The starting design is an antibody Fv set against a bacterial ASCH domain-containing protein. Every structure here is a computed model, and every outcome is a prediction drawn from such models rather than a measurement.

Target: MPQFNFKKQFAPAVESGKKRQTIRAKRKDGRNPHVGDTLYLFVGLRTKGCRRLGEAICKEVHQITIDYTGINVDGEWLLTVAKNELARADGFNDYYEMKDFFRKEHGLPFEGLLYKW

Starting design: VH: DVQLQESGPSLVKPSQTLSLTCSVTGDFDDDDAWSWIRKFPGNRLEYMGYVYDDGITRYNPSLKSRISITRDTSKNQYYLDLNSVTTEDTATYYCANMKGRYWGQGTLVTVSA VL: DIVLTQSPATLSVTPGNSVSLSCRASQSVVSYVHWYQQKSHESPRLLIKAASRRLSGIPSRFSGSGSGTDFTLSINSVETEDFGMYFCQQSKNRIKTFGGGTKLEIK

This is the structural model for those sequences.
């Protein structure tokens, strides 16, 4: 069952339905969620404070690359407006905040999957 | 649907500028970009470059000093200028959206004395 | 530049048989490879986007797979309308490149 753990800063937006997407590294075993799968959403997963934020049906799965200068989604390099819109949909103020978050958490370039519900 | 149509000369002399127009009609996505691609004799395709609606361009480095792609959004037209052509620039030229779904029919341009 | 090498250059097949077309990249392109068909006197037609996503209206006998540097277009039970040129294209870089093409022809 696909379980997505969110940092506390994103939990209110996920729970309210304002944040309806997440960006994740691909699993090494290749068992990534697919369109149609139920996604289970948590904060504090594997902690005493674990709380379920909700569940949703996965509507979209896209290939994504985040590098120092931009975002590629399914082979499309996003223009400035679109990459800031994606960042805001993911719970950031703009692309630069998102880039810095991914640089610190994973390093750049980041390669993964964009899930939308 | 979107329709694209290339127009311009079919014959250009060496050292001149090849100038083509792409006319776009129909309901198109404002966050797309518009590309020029050419097919050489022998079926090799070359991506020449593209322009976004806000005017940002990207060009193939092999053409960088010779190519210009511009737009007139009021006419829904996109333009290719390729300077200093040689016989090696003889090809069928296509315009297409950057996402690759819509292509013009192509126009053969021969570069010959 | 990212070079895409397509093989074989020509593939002869009897209608009803299945084929696989190869596209190899000189460096990783993640999954940002797209497949086009071009028949004689026609413009290219996008078949597969992002390695494996078949576009609406494309027959289910077409499928794509691969990631990184090695990509495959498969056509199960080739039909007579499938003969023509097939190109892969990468969009990992801002400037896209095409492979050299595979000609699919009747045996």
């Amino acid at each position: 069952m696909p379980q997505f753990n969110f940092k506390k800063q994103f939990a209110p937006a996920v729970e309210s339905g304002k944040k309806r997407q997440t960006i994740r590294a691909k699993r090494k075993d290749g068992r990534n969620p697919h369109v149609g799968d139920t996604l289970y959403l948590f904060v504090g997963l594997r902690t005493k404070g674990c709380r379920r934020l909700g569940e949703a049906i996965c509507k979209e799965v896209h290939q994504i690359t985040i590098d120092y200068t931009g975002i590629n989604v399914d082979g499309e390099w996003l223009l400035t407006v679109a990459k800031n819109e994606l960042a805001r949909a993911d719970g950031f103020n703009d692309y630069y905040e998102m880039k810095d978050f991914f640089r610190k958490e994973h390093g750049l370039p980041f390669e993964g999957l964009l899930y939308k519900w | 649907d979107v329709q694209l149509q290339e127009s311009g000369p079919s014959l250009v002399k060496p050292s001149q500028t090849l100038s083509l127009t792409c006319s776009v009609t129909g309901d198109f996505d404002d966050d797309d970009a518009w590309s020029w691609i050419r097919k050489f004799p022998g079926n090799r395709l070359e991506y020449m470059g593209y322009v976004y609606d806000d005017g940002i361009t990207r060009y193939n480095p092999s053409l960088k000093s010779r190519i210009s792609i511009t737009r007139d959004t009021s006419k829904n037209q996109y333009y290719l200028d390729l300077n200093s052509v040689t016989t090696e620039d003889t090809a069928t030229y296509y315009c297409a959206n950057m996402k690759g779904r819509y292509w013009g029919q192509g126009t053969l341009v021969t570069v010959s004395a | 530049d990212i070079v895409l090498t397509q093989s074989p250059a020509t593939l002869s097949v009897t209608p009803g048989n299945s084929v696989s077309l190869s596209c190899r990249a000189s460096q990783s392109v993640v999954s940002y490879v797209h497949w086009y068909q071009q028949k004689s006197h026609e413009s290219p037609r996008l078949l597969i986007k992002a390695a494996s996503r078949r576009l609406s209206g494309i027959p289910s006998r077409f499928s794509g797979s691969g990631s990184g540097t090695d990509f495959t277009l498969s056509i199960n039970s080739v039909e007579t309308e499938d003969f023509g040129m097939y190109f892969c294209q990468q969009s990992k870089n801002r400037i896209k490149t095409f492979g050299g093409g595979t000609k699919l022809e009747i045996k």

H: and L: mark the binder's heavy and light chains, and target residues have no prefix. Numbering is sequential along each chain.

The light chain makes most of the contacts. L:Tyr32 lies across strand residues Gln63, Thr65 and Asn72 and loop residues Asp74 and Gly75. L:Ser91 hydrogen-bonds to Asn72, Gly75 and Trp77, while L:Lys49, L:Arg53 and L:Arg94 form salt bridges with Glu76, Asp74 and Asp67, respectively. From the heavy chain, H:Tyr52 reaches Trp77 and Leu79, and H:Lys99 rests against Glu76. Each step is compared with the parent, the best design so far.

## Step 1: Three loops

H:Asp54Ser, L:Tyr32Leu and L:Ser91Trp come together. The aspartate grazes Leu79, the tyrosine covers the patch around Asn72, and the serine sits against Gly75. How should this variant rank against the parent?

Prediction: Far below it. No reliable pose emerges. Losing the ring or crowding Gly75 could be responsible, but the substitutions cannot be separated.

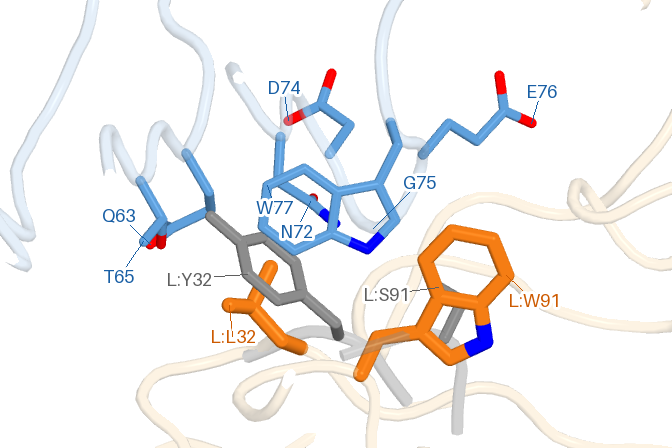
L:Tyr32Leu and L:Ser91Trp, with old side chains gray, new ones orange, and target residues including Asn72, Gly75 and Trp77 blue. Each close-up shows one of several predicted models, with close polar atoms joined by dashes; the text goes by what most predictions agree on, which may be fewer bonds.

## Step 2: Beside Trp77

L:Asn93Thr replaces a CDR-L3 residue that only brushes Trp77. Is there any binding penalty?

Prediction: None; the model gives a bonus, and this becomes the parent. Threonine touches Trp77 just as lightly, so the contacts do not explain the gain.

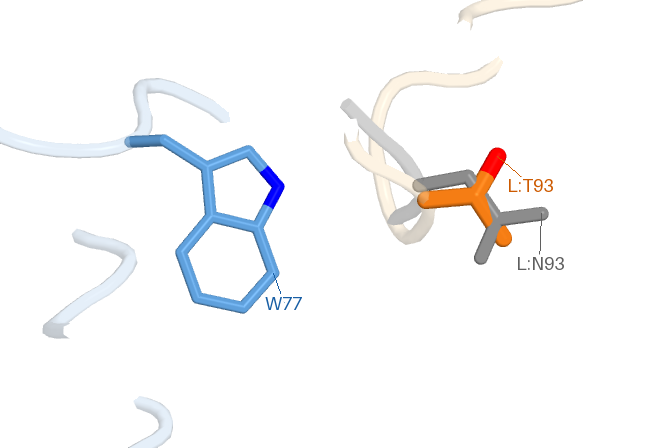
L:Asn93Thr beside Trp77.

## Step 3: Glycine in CDR-L1

L:Tyr32Gly removes a side chain that hydrogen-bonds to Thr65 and lies against Gln63, Asn72, Asp74 and Gly75. True or false: the variant no longer binds as well as the parent?

Prediction: True, it is expected to bind far less well. Glycine only grazes Gly75, and other binder residues lose packing against Asp74, Gly75 and Glu76. The ring probably helps seat its neighbours as well as covering the patch.

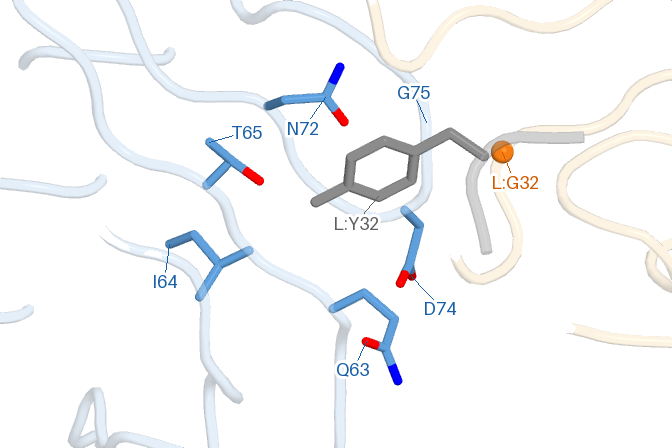
L:Tyr32Gly with Gln63, Thr65, Asn72, Asp74 and Gly75.

## Step 4: Glycine in CDR-H1

H:Asp30Gly removes an acid in glancing contact with Leu79. Where should this variant rank?

Prediction: About level with the parent, which stays. Glycine makes no lasting contact, and the aspartate apparently contributes little.

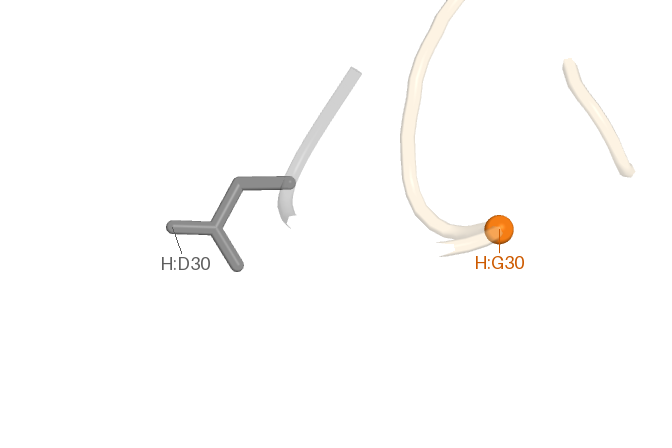
H:Asp30Gly, with the old binder laid onto the new pose and no target residue close enough to draw.

## Step 5: Charges in CDR-L3

L:Lys92Trp and L:Arg94Leu exchange positive charges for hydrophobic groups. The lysine's backbone bonds to Trp77, while the arginine pairs with Asp67, bonds to Thr69 and leans on Trp77. Does binding pay a price?

Prediction: Yes, a large computed penalty. The model finds no convincing pose. Added bulk or lost polar contacts may matter, but neither substitution is isolated.

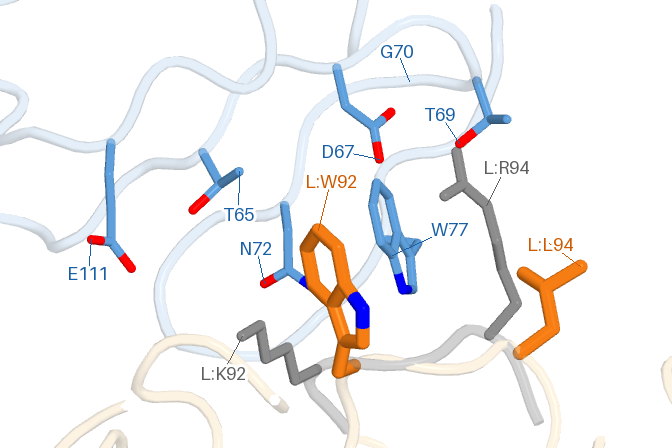
L:Lys92Trp and L:Arg94Leu near Asp67, Thr69, Trp77 and Glu111.

## Step 6: Neighbours in CDR-L1

L:Ser31Asn changes a residue that skims Gln63, and L:Tyr32Phe removes the hydroxyl from the side chain that bonds to Thr65. True or false: binding falls below the parent's?

Prediction: False; modelled binding improves, and both substitutions carry forward. L:Asn31 packs against Gln63, L:Phe32 covers the whole patch including Thr65, and H:Asp53 gains a hydrogen bond to Thr80. The hydroxyl appears dispensable, although the credit belongs to the pair.

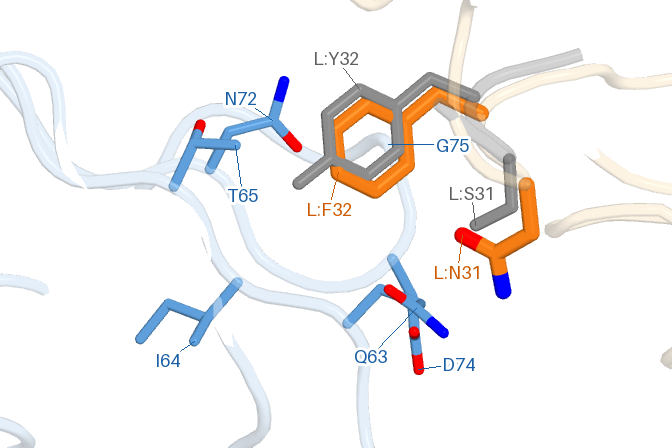
L:Ser31Asn and L:Tyr32Phe with Gln63, Thr65, Asn72 and Asp74.

## Step 7: Ring to amide

L:Phe32Gln puts a flexible amide where the ring meets Gln63, Thr65, Asn72, Asp74 and Gly75. How does it rank against the parent?

Prediction: Far below, with no dependable pose. Although the patch is largely polar, it seems to favor a broad, flat face over another hydrogen-bonding group.

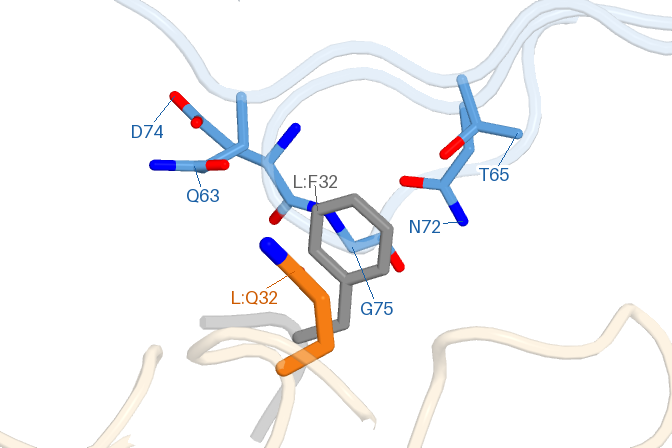
L:Phe32Gln with Gln63, Thr65, Asn72, Asp74 and Gly75.

## Step 8: CDR-H2 and CDR-L1

H:Asp53Pro and H:Asp54Ser replace acids that respectively bond to and brush Thr80, while L:Phe32Ser replaces the ring over Asn72 and its neighbours. Any binding penalty?

Prediction: Yes, a heavy one in the model. Neither new heavy-chain residue holds a contact, and L:Ser32 only bonds to the Gly75 backbone. New polar contacts elsewhere with Asp74 and Glu111 do not compensate. Ring loss is the likeliest cause, given steps 3 and 7.

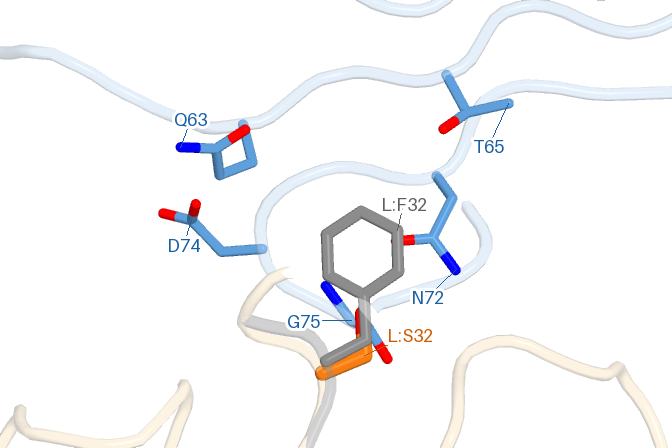
L:Phe32Ser with Gln63, Thr65, Asn72, Asp74 and Gly75.

## Step 9: Around the site

H:Asp30Ser, L:Val30Ile and L:Arg94Tyr change, in turn, a faint contact with Leu79, packing against Gln63, and contacts with Asp67, Thr69 and Trp77. True or false: the variant binds less well?

Prediction: False; it is expected to bind about as well, and the parent stays. Isoleucine also reaches Glu111. Tyrosine gives up the Asp67 salt bridge but still engages Thr69 and Trp77, suggesting that the charge is optional.

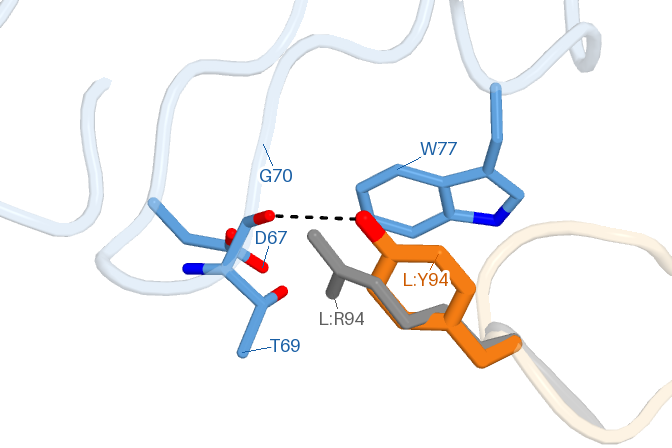
L:Arg94Tyr with Asp67, Thr69, Gly70 and Trp77.

## Step 10: Near Thr80 and Gly75

H:Asp53Glu lengthens the acid bonded to Thr80, and L:His34Val shortens a residue resting on Gly75. Where does the pair rank?

Prediction: Roughly level, so the parent is kept. Both contacts disappear, while the L:Lys92 backbone gains a bond to Trp77. Neither lost contact seems essential.

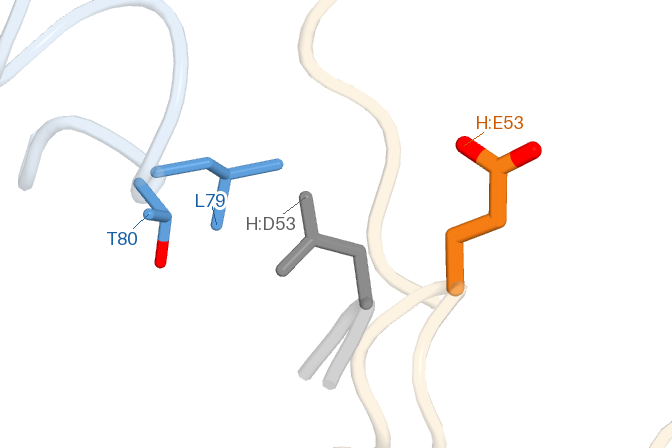
H:Asp53Glu near Leu79 and Thr80.

## Step 11: Branched side chains

H:Asp29Val changes a residue with no stable target contact, L:Val30Leu one against Gln63, and L:Ser91Thr one bonded to Asn72, Gly75 and Trp77. Is there a cost to binding?

Prediction: None; there is a computed gain, and all three enter the parent. Valine stays out of contact, leucine shifts to Glu111, and threonine preserves serine's bonds. H:Tyr52 gains contacts with Trp77, and L:Asn31 bonds to Asp74. The interface may settle more snugly, but no single substitution can claim that effect.

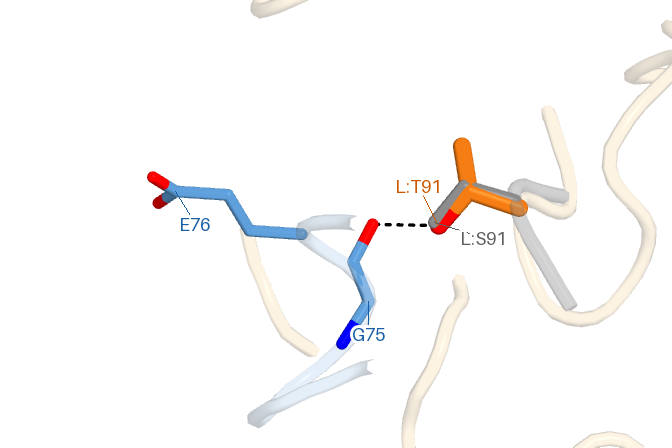
L:Ser91Thr beside Gly75 and Glu76.

## Step 12: CDR-H1, L1 and L3

H:Asp32Glu extends an acid grazing Leu79, L:Phe32Ser removes the ring over Asn72, and L:Thr93Val changes a residue whose backbone bonds to Trp77. True or false: binding weakens?

Prediction: True, and the modelled drop is large. Glutamate still only grazes Leu79, serine bonds only to Gly75, and both L:Val93 and H:Tyr52 lack the parent's bonds to Trp77. The missing ring is again the main suspect.

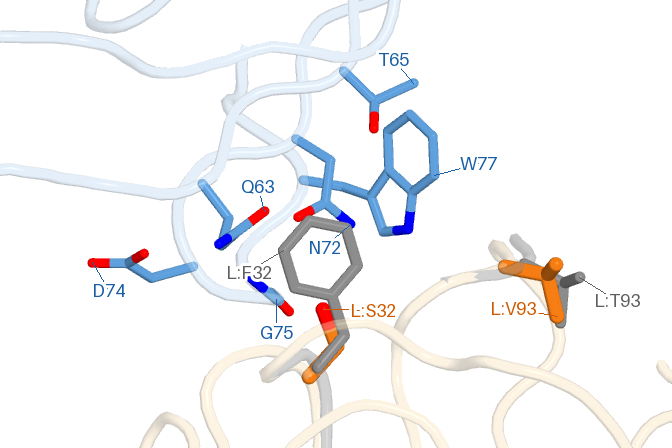
L:Phe32Ser and L:Thr93Val with Gln63, Asn72, Gly75 and Trp77.

## Step 13: Tyrosine out, tyrosine in

H:Tyr52Ser removes a ring touching Trp77 and Leu79. L:Asn31Tyr adds one where asparagine meets Gln63 and bonds to Asp74. How should this variant rank?

Prediction: Below the parent. Serine has no lasting contact, and the new tyrosine keeps Gln63 but lacks the Asp74 bond. Either loss could account for the result.

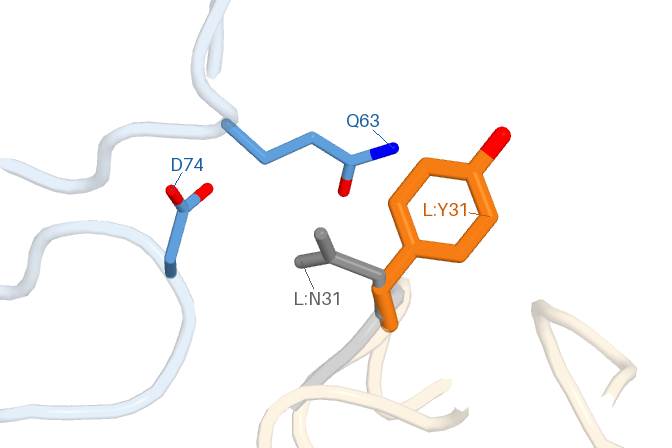
L:Asn31Tyr with Gln63 and Asp74.

## Step 14: Arginine to glutamine

L:Arg94Gln neutralizes a residue that now bonds to Thr69 and lies against Thr69 and Trp77. Any binding penalty?

Prediction: Essentially none is expected, and no bonus either, so the parent stays. Glutamine keeps that packing and a hydrogen bond to Thr69. As in step 9, these contacts seem to matter more than charge.

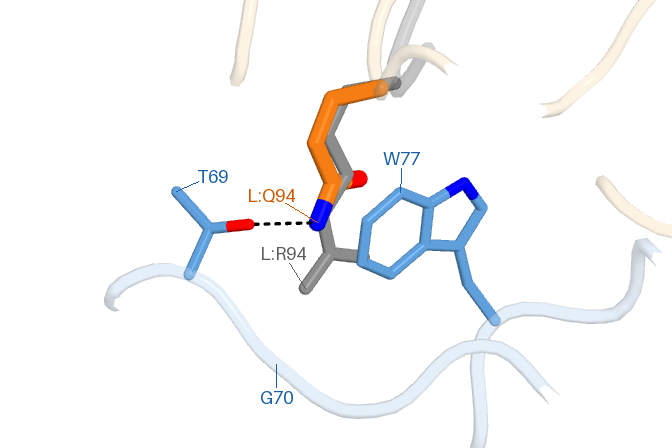
L:Arg94Gln with Thr69, Gly70 and Trp77.

## Step 15: Trading bulk

L:Phe32Thr shrinks the side chain over Asn72, while L:Thr93Trp enlarges the residue whose backbone bonds to Trp77. True or false: the variant falls short of the parent?

Prediction: True, its computed binding is weaker. Threonine packs only against Gly75, and tryptophan scarcely meets Trp77. A ring added in CDR-L3 apparently cannot replace the one in CDR-L1.

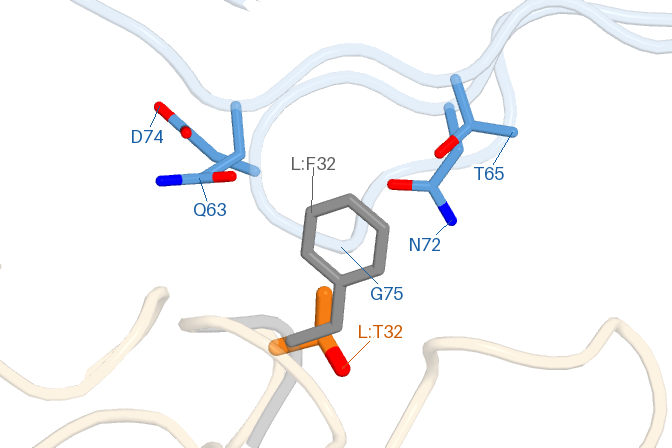
L:Phe32Thr with Gln63, Thr65, Asn72, Asp74 and Gly75.

## Step 16: Heavy-chain contacts

H:Tyr52Asp replaces the ring on Trp77 and Leu79, and H:Lys99Asn replaces a salt-bridge partner of Glu76. Where does this variant stand?

Prediction: About level with the parent, which is retained. Aspartate makes no stable contact, while asparagine still rests on Glu76. New heavy-chain contacts with Thr69, Leu79 and Thr80 may compensate. This tolerance points toward L:Asn31Tyr as the problem in step 13.

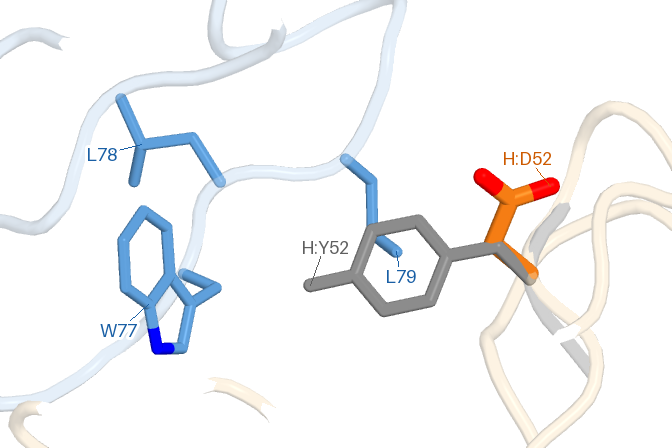
H:Tyr52Asp with Trp77, Leu78 and Leu79.

## Step 17: Amide to ring

L:Asn31Phe alone replaces the amide that touches Gln63 and bonds to Asp74. Does binding suffer?

Prediction: Yes, the expected penalty is large. The new ring meets both residues but cannot hydrogen-bond, and neighbouring L:Phe32 loses Thr65 and Asn72. As with tyrosine, a bulky ring seems a poor exchange for the Asp74 bond, and here it may also displace its neighbour.

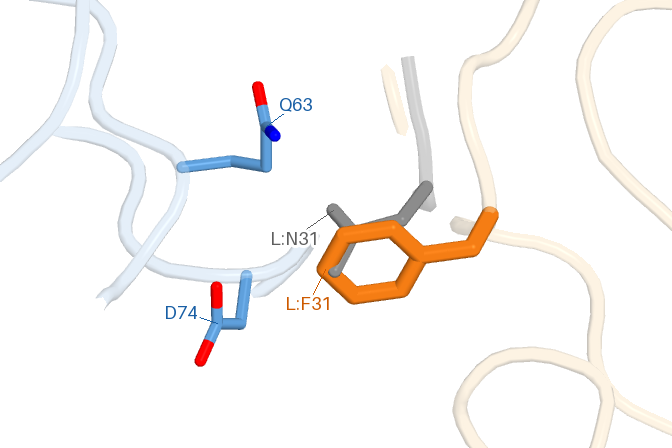
L:Asn31Phe with Gln63 and Asp74.

## Step 18: CDR-H3 alone

H:Lys99Asn, now by itself, removes the lysine that packs and pairs with Glu76. True or false: the variant no longer matches the parent?

Prediction: False; modelled binding is about the same, and the parent stays. Asparagine only brushes Glu76. The salt bridge may add little because water competes for both charges.

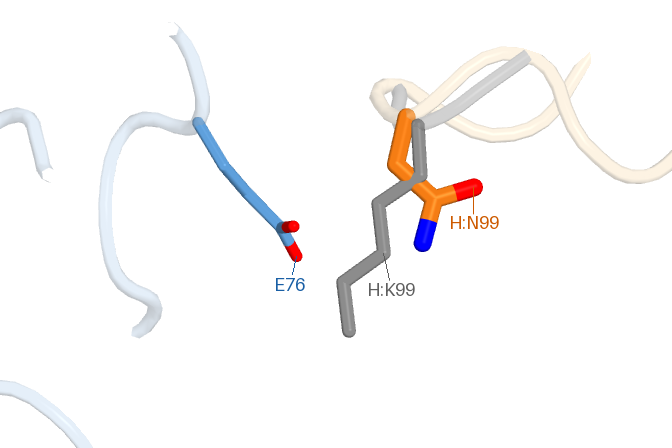
H:Lys99Asn beside Glu76.

## What this target wants

The best design comes from step 11 and is predicted to bind far better than the start, with a confidently modelled interface. It carries H:Asp29Val, L:Val30Leu, L:Ser31Asn, L:Tyr32Phe, L:Ser91Thr and L:Asn93Thr.

Final design: VH: DVQLQESGPSLVKPSQTLSLTCSVTGDFVDDDAWSWIRKFPGNRLEYMGYVYDDGITRYNPSLKSRISITRDTSKNQYYLDLNSVTTEDTATYYCANMKGRYWGQGTLVTVSA VL: DIVLTQSPATLSVTPGNSVSLSCRASQSVLNFVHWYQQKSHESPRLLIKAASRRLSGIPSRFSGSGSGTDFTLSINSVETEDFGMYFCQQTKTRIKTFGGGTKLEIK

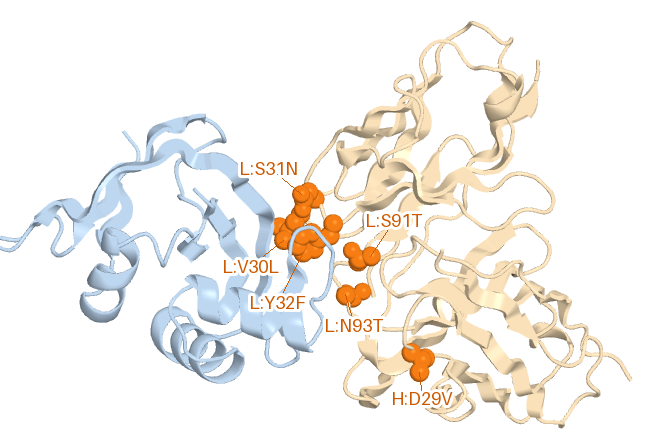
The final complex, with the target pale blue, the binder pale orange, and side chains that differ from the start as orange spheres.

Above all, the predictions favor an aromatic ring at L:32, spread over Gln63, Thr65, Asn72, Asp74 and Gly75. Phenylalanine is enough. Beside it, they favor a small polar residue at L:31, such as asparagine reaching Asp74. In CDR-L3, threonines at L:91 and L:93 suit the backbone bonding around Trp77, although only the latter is shown to help alone. L:94 accepts arginine, glutamine or tyrosine, each able to bond to Thr69 while lying against Trp77.

The heavy chain appears more forgiving, including at H:30, H:52, H:53 and H:99. The predictions argue against removing the ring at L:32 or adding one at L:31. Tryptophan at L:91, L:92 or L:93 also warrants caution, though each appears only alongside other substitutions.